# Shaping a minibinder against an Rf1-like protein

We start with a helical minibinder of 63 residues, which rests its first and third helices on a helical surface of its target, the protein Rf1, mitochondrial-like, from Sapindales.

The target, possibly one domain of the full protein: MANGNREFGVVCKPNTVTYNTIIDGLCKEGFVDKAKELFLQMKDENINPNVVTYNSLIHGFCYANDGNEAEYLFIEMMDRGLQSDVVTFNVIMDELCKNRKMDEATRLLDLMIQGGVRPDAFVHNPLIDGFDRAMKIFFFYGE

The starting binder: MSREERRKKARFDKNYAKAMRYARTDEDRAELDEIRDRAERDGYPLGEIIDVMLVTNRLKAAQ

In silico complex, binder last:
Amino acid sequence: MANGNREFGVVCKPNTVTYNTIIDGLCKEGFVDKAKELFLQMKDENINPNVVTYNSLIHGFCYANDGNEAEYLFIEMMDRGLQSDVVTFNVIMDELCKNRKMDEATRLLDLMIQGGVRPDAFVHNPLIDGFDRAMKIFFFYGE
Amino acid sequence: MSREERRKKARFDKNYAKAMRYARTDEDRAELDEIRDRAERDGYPLGEIIDVMLVTNRLKAAQ
Repeated sequence: MANGNREFGVVCKPNTVTYNTIIDGLCKEGFVDKAKELFLQMKDENINPNVVTYNSLIHGFCYANDGNEAEYLFIEMMDRGLQSDVVTFNVIMDELCKNRKMDEATRLLDLMIQGGVRPDAFVHNPLIDGFDRAMKIFFFYGE
Repeated sequence: MSREERRKKARFDKNYAKAMRYARTDEDRAELDEIRDRAERDGYPLGEIIDVMLVTNRLKAAQ
């Protein structure tokens, strides 16, 4: 059933899935600046990014050591009403913890809990994996 | 102001305006203004945007 593949006009015109595929590939190869360019281009063309778009970009920028851009993208995703999955949340939390932004990590966790995300949904919570620092945050100076 | 900081400011301002719609007292507004002053001083970091979002949620729950 290759006949659907021969509707060339539909296949040749970019949509969200097309952009997401290319953006994800660029992010996995480490070309985050080019991925960001395409992200901006899709918005300029009124093609709406979705949670998959943001997840690829956030993961890509974290791996490229540009945690500030990853954090910004995470907030932008939330402002657009898109709900983060647990993997992306853990990536952002790990990024914040690695950069000693523990106050910001705690505030973000509080925000997500208020938004209805259950704490046990964070099976690989970076705060738990960074136990010494997480203990200081959650049990705050019980010493 | 750099292009990146301008982007961060725009995101902060959007959340600040949203929070102000829920502010009912001078104390509410003063709290938000203190966050804004810190954000302006520090280049609109993530923590200040999150603080505005947390205030918004608290004010919404109080209605």

All the structures and effects on binding we discuss are computed predictions, not laboratory measurements.

On binder helix 1, Arg7 and Arg11 lie against the target's Tyr72 and form salt bridges, Arg7 with target Glu69, and Arg11 with target Glu76 and Asp79. On helix 3, Leu46, Ile50, Met53 and Leu54 cover a largely hydrophobic patch around target Ile75, Leu108 and Leu111. Alongside, binder Asp51 pairs with target Arg107, and binder Asn57 hydrogen-bonds to target Gln114.

Each new design is made from the best one so far, which we call the template.

## The two contact helices

Our first design combines R11N on helix 1 with I50L on helix 3, and there is reason to expect that the pair makes binding stronger. Asn11 trades the arginine's salt bridges for a hydrogen bond to target Asp79, while staying against target Tyr72. Leu50 keeps the contacts with target Arg107, Leu108 and Leu111 and adds Glu104. Leucine branches farther from the backbone than isoleucine, which may suit this patch, but we cannot divide the credit. Both mutations enter the template.

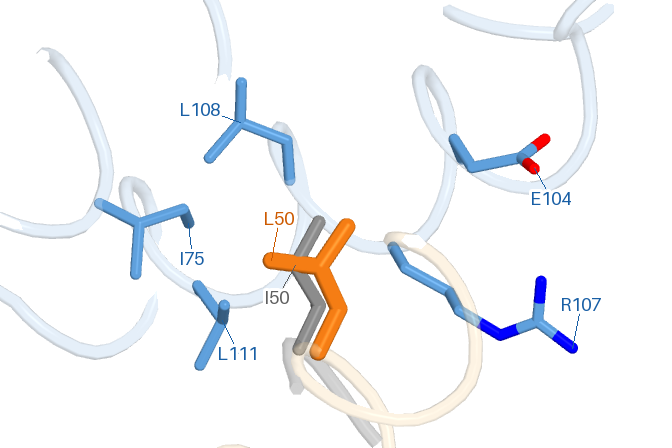
I50L beside target Ile75, Glu104, Arg107, Leu108 and Leu111, with the old side chain gray, the new one orange and the target's residues blue. Each close-up shows one of several predicted models, with close polar atoms joined by dashes; only those that persist from model to model count as bonds in the text.

In this model, E4D and K14H, both on helix 1, appear to leave the binder better at binding the target. Glu4 only grazes target Asn68, while Asp4 sits near the like charge of target Glu69, hardly an obvious gain. His14 settles against target Asp79, which the lysine merely brushes. That may be the useful change, though neither is tested alone. We keep both.

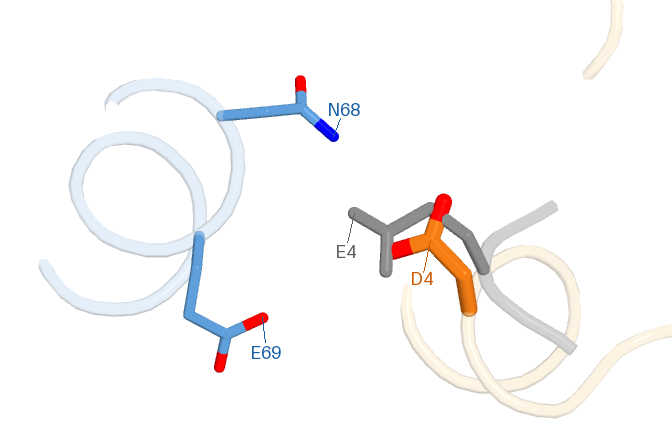
E4D with target Asn68 and Glu69.

With L54Q on helix 3, the binder may well bind less avidly, the prediction says. Leu54 touches target Arg107, Asp110 and Leu111. The more polar glutamine loses Asp110, and binder Asp51 stops packing against target Arg107. Looser packing is a plausible cause, and the template stays as it is.

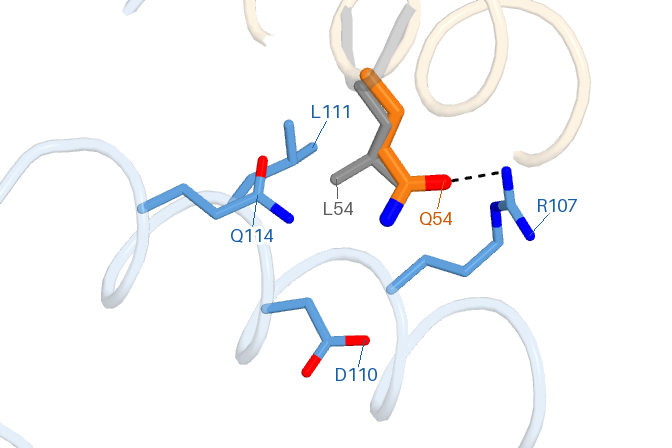
L54Q with target Arg107, Asp110, Leu111 and Gln114.

Next, N11R, H14K and L50I restore three starting residues, and we have reason to expect weaker binding. Where the template's Asn11 leans on target Ile75, Arg11 also regains its salt bridges to target Glu76 and Asp79. However, Lys14 lets go of target Asp79, Ile50 of target Glu104, and binder Met53 of target Met78. The salt bridges apparently do not repay the lost packing, so we keep the template.

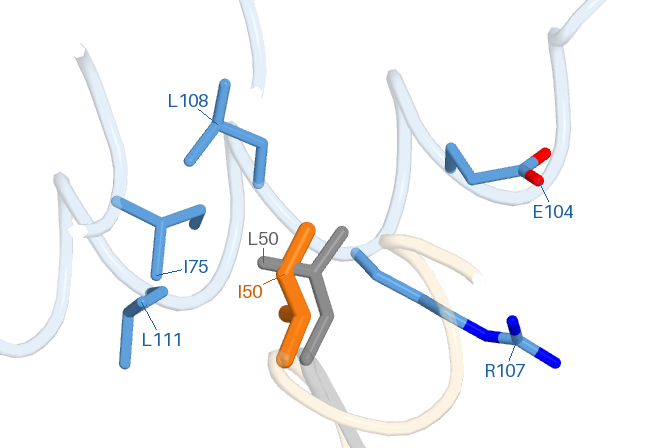
L50I among target Ile75, Glu104, Arg107, Leu108 and Leu111.

## The binder's loop and the surface around target Arg107

In this model, Y44G together with L54Q appears to leave the binder far worse at binding. Tyr44, in the loop before helix 3, makes a backbone hydrogen bond to target Tyr72, whereas glycine holds no lasting contact. Gln54 retains only target Leu111, and binder Asn11 leaves target Ile75. Since L54Q alone costs less, the loop mutation probably adds to the damage in this setting. Neither is adopted here.

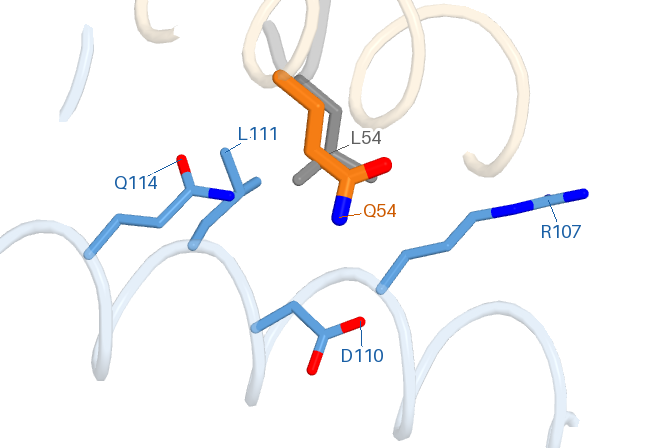
L54Q beside target Arg107, Asp110, Leu111 and Gln114.

With I49M, D51S and L54Q, all on helix 3, the modelled binder may well bind more avidly. Met49 lies against target Tyr72, as the isoleucine does. Ser51 replaces the salt bridge to target Arg107 with a hydrogen bond, and Gln54 now hydrogen-bonds to that same arginine while still touching target Leu111. On helix 1, binder Arg3 gains target Leu40 and a salt bridge to Asp44, although some packing elsewhere is lost.

Notice that L54Q is unfavorable alone on this very template. Perhaps the small serine lets target Arg107 engage the glutamine, though the three mutations are not separated. All three go forward.

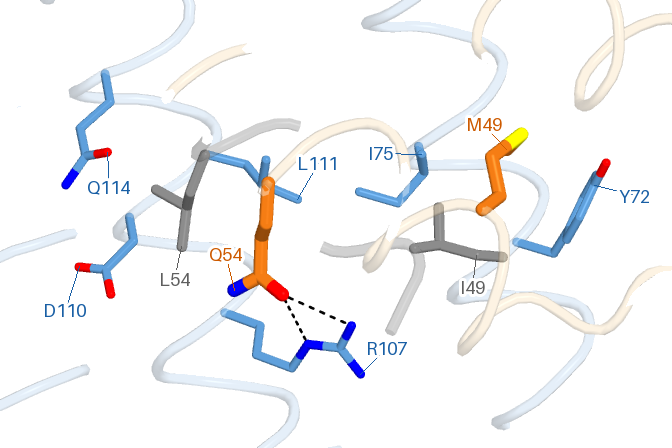
L54Q and I49M with target Tyr72, Ile75, Arg107, Asp110, Leu111 and Gln114.

Now take Y44G alone: there is reason to expect that it strengthens binding. In this template Tyr44 only skims target Tyr72, so little is lost when glycine makes no stable contact. Binder Pro45 now meets that tyrosine, binder Leu46 regains target Glu104, and binder Arg3 hydrogen-bonds to the backbone of target Leu40, while a few other contacts lapse. A more flexible loop may help the helices settle once its own hydrogen bond is no longer at stake. Gly44 joins the template.

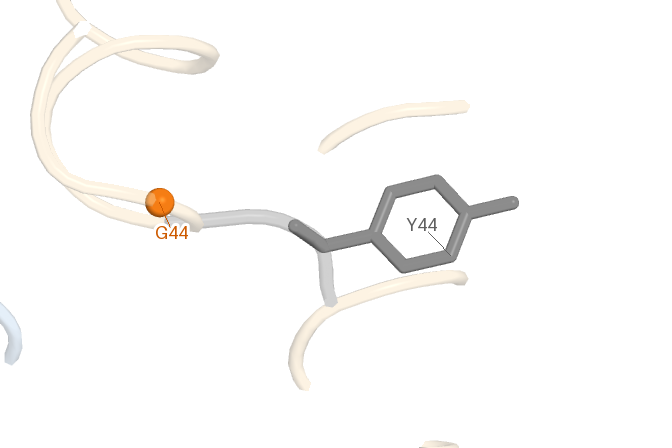
Y44G, with the previous binder overlaid on the new pose and no target residue near enough to draw.

In this model, Q54A appears to leave the binder much worse at binding. Alanine cannot hydrogen-bond to target Arg107 and scarcely reaches Leu111. Because this is a single mutation, it suggests that the glutamine's reach and polar tip matter here. We keep Gln54.

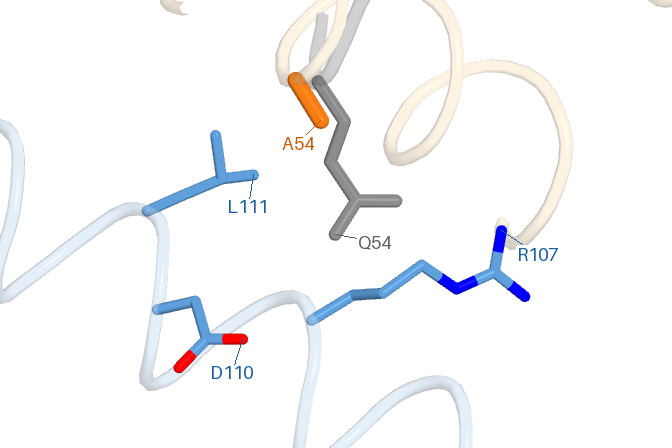
Q54A with target Arg107, Asp110 and Leu111.

With D42N in the loop and Q54R, the binder is predicted to bind far less avidly. It cannot be placed reliably on the target, so we have no new contacts to read. In the template, Asp42 has no persistent partner while Gln54 bonds to target Arg107, making repulsion between arginines a reasonable but unproven suspect. Both mutations are dropped.

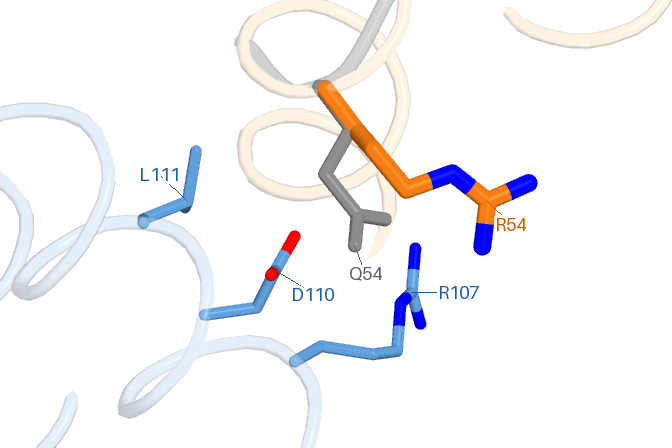
Q54R, laid onto the template's pose, with target Arg107, Asp110 and Leu111.

## The ends of the interface and the patch between them

For R3Q with N57D, there is reason to expect much weaker binding. No dependable binding position emerges. Glutamine lacks the charge that pairs binder Arg3 with target Asp44, and aspartate puts a charge where neutral Asn57 bonds to target Gln114. Either end of the interface could be responsible, and the template stands.

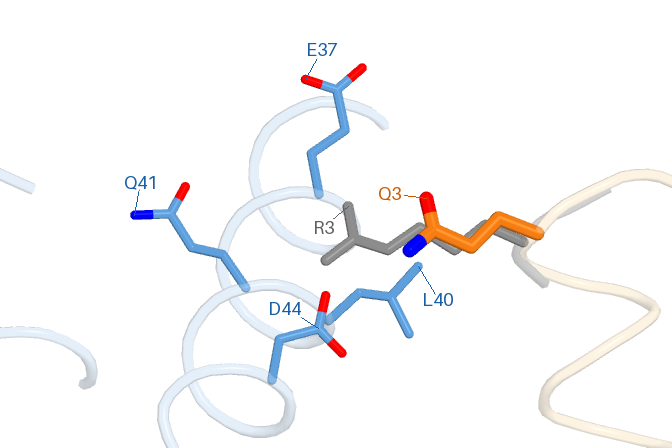
R3Q, laid onto the template's pose, with target Glu37, Leu40, Gln41 and Asp44.

In this model, R3E and L50F appear to make a far poorer binder. Its placement is uncertain, so we reason from the template. Glu3 would face the like charge of target Asp44, and a rigid phenylalanine ring might crowd the space that Leu50 fills beside target Glu104, Arg107 and Leu108. We take neither.

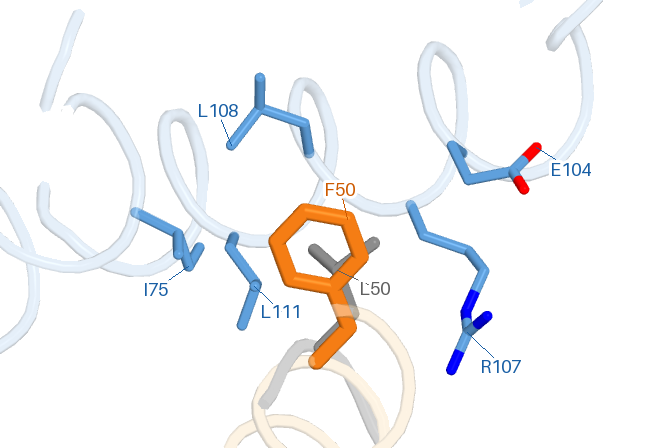
L50F, laid onto the template's pose, among target Ile75, Glu104, Arg107, Leu108 and Leu111.

With N57F, the modelled binder may well bind much less avidly. The phenyl ring cannot replace the hydrogen bond to target Gln114 and finds no consistent partner. The whole binder shifts, and its Arg3 loses the bond to the backbone of target Leu40. Asn57 seems to help position the binder, and it stays.

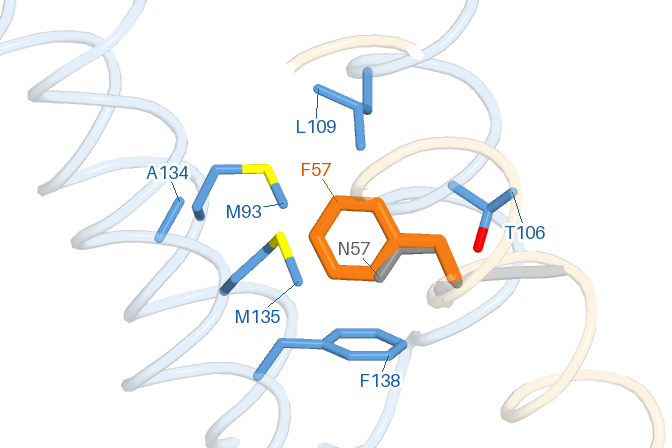
N57F, with the template overlaid on the new pose, near target Met93, Thr106, Leu109, Ala134, Met135 and Phe138.

There is reason to expect that N11T, N15H and L50R together weaken binding greatly. The resulting complex is too uncertain to interpret. In the template, Asn11 hydrogen-bonds to target Tyr72 and Glu76, and Asn15 to target Asp79. Their replacements may miss that geometry, while Arg50 would bring a positive charge next to target Arg107 and hydrophobic Leu108. None is retained.

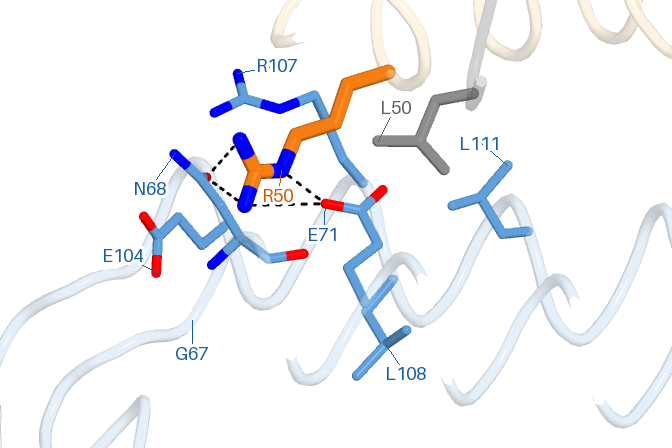
L50R with target Gly67, Asn68, Glu71, Glu104, Arg107, Leu108 and Leu111.

In this model, R3L and K8S appear to leave the binder far less able to bind. Again, no trustworthy arrangement emerges. The template's Arg3 pairs with target Asp44, and its Lys8 pairs with target Glu69 while lying on Tyr72. Leucine and serine can form neither salt bridge, which may unseat helix 1. The template is unchanged.

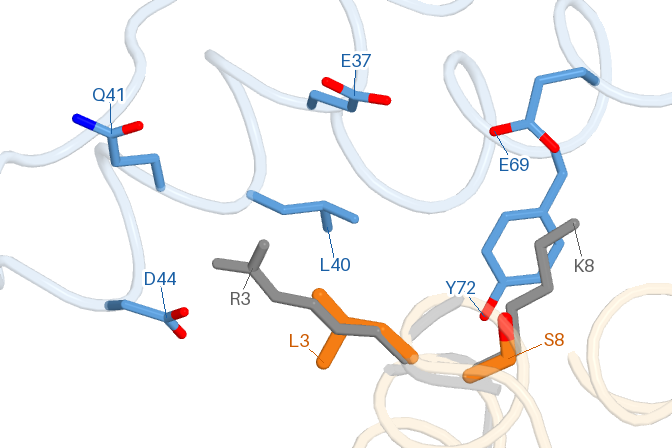
R3L and K8S, laid onto the template's pose, with target Glu37, Leu40, Gln41, Asp44, Glu69 and Tyr72.

## Along the face of helix 3

With L46R and M53V, the prediction is for far less avid binding. Leu46 nestles against target Glu71, Ile75 and Glu104, but arginine rests on Tyr72 instead. Met53 spans target Ile75, Asp79 and Leu111, while the shorter valine reaches only Leu111. Both positions therefore abandon target Ile75, a likely cost, and helix 1 contacts rearrange too. We set this design aside.

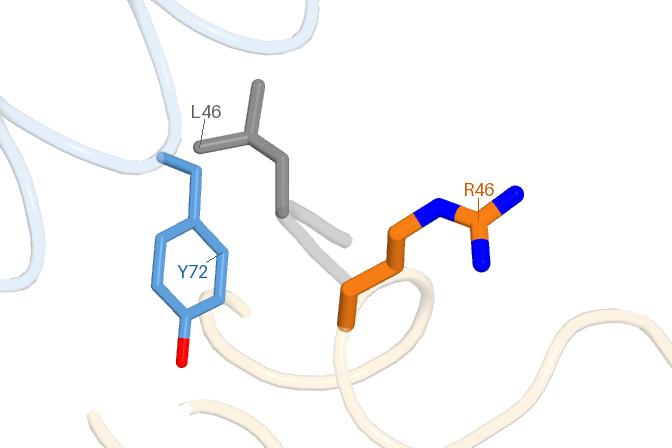
L46R beside target Tyr72, with the template overlaid on the new pose.

Q54L restores the starting leucine, and there is reason to expect that it makes binding much weaker. Leucine still touches target Arg107 and Leu111 but cannot make the hydrogen bond. Farther away, binder Arg3 loses its bond to the target backbone, binder Arg7 leaves target Tyr72, and binder Met49 leaves target Asp79. Leucine is preferred in the earlier template and glutamine in this one, so the choice seems to depend on the surroundings, plausibly on binder Ser51. Gln54 remains.

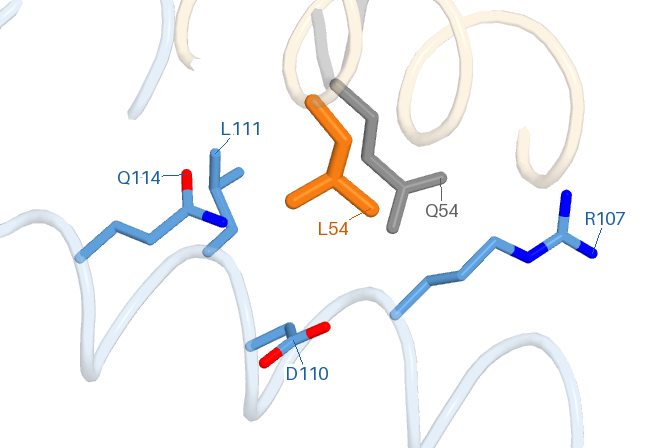
Q54L with target Arg107, Asp110, Leu111 and Gln114.

In this model, N11G, S51P and Q54N appear to leave the binder much worse at binding. With no reliable placement, we can only infer why. Glycine removes the side chain that bonds to target Tyr72 and Glu76. Proline removes the hydroxyl that meets target Arg107 and may distort helix 3, while asparagine may fall short of that arginine. We keep the template.

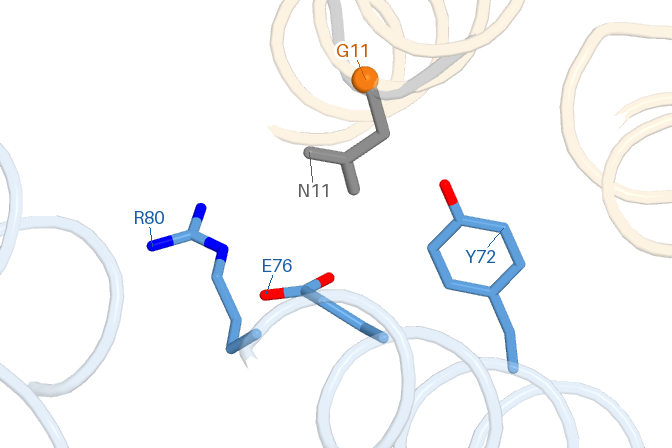
N11G, laid onto the template's pose, with target Tyr72, Glu76 and Arg80.

## The interface as a whole

The best design overall is the template that Y44G completes. It carries E4D, R11N, K14H, Y44G, I49M, I50L, D51S and L54Q, and is predicted to bind far better than the starting design, through a confidently modelled interface.

Its sequence is: MSRDERRKKANFDHNYAKAMRYARTDEDRAELDEIRDRAERDGGPLGEMLSVMQVTNRLKAAQ

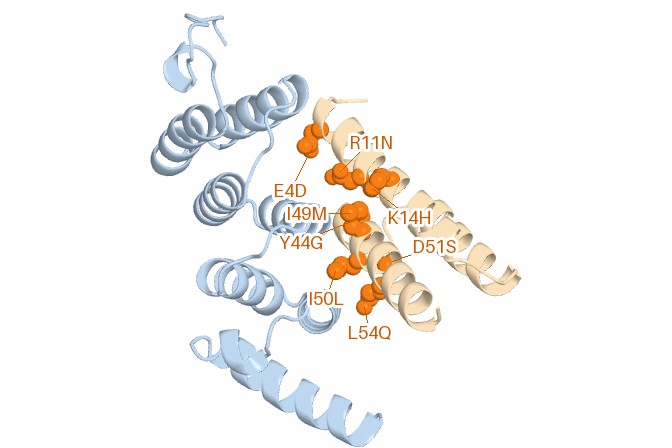
The whole final complex, with the target pale blue, the binder pale orange and side chains that differ from the start as orange spheres.

So what does this target want? On binder helix 1, the predictions favor long, positive side chains at positions 3, 7 and 8, facing target Asp44, Glu69 and Glu76. They also favor asparagines at 11 and 15, hydrogen-bonding around target Tyr72, Glu76 and Asp79. On helix 3, they favor leucines at 46 and 50 and methionines at 49 and 53, covering target Tyr72, Ile75, Leu108 and Leu111. Most of these preferences rest on combined mutations, and position 7 on its contacts alone.

Single mutations give firmer evidence in three places. The predictions favor binder Asn57 opposite target Gln114, binder Gln54 when it shares target Arg107 with binder Ser51, and glycine at loop position 44 once that arrangement is present.

They disfavor designs that remove the positive charge at binder position 3, put arginine at 46, 50 or 54, put phenylalanine at 50 or 57, or shorten the side chain at 54. And as positions 44 and 54 show, what the predictions favor at one site can depend on the rest of the binder.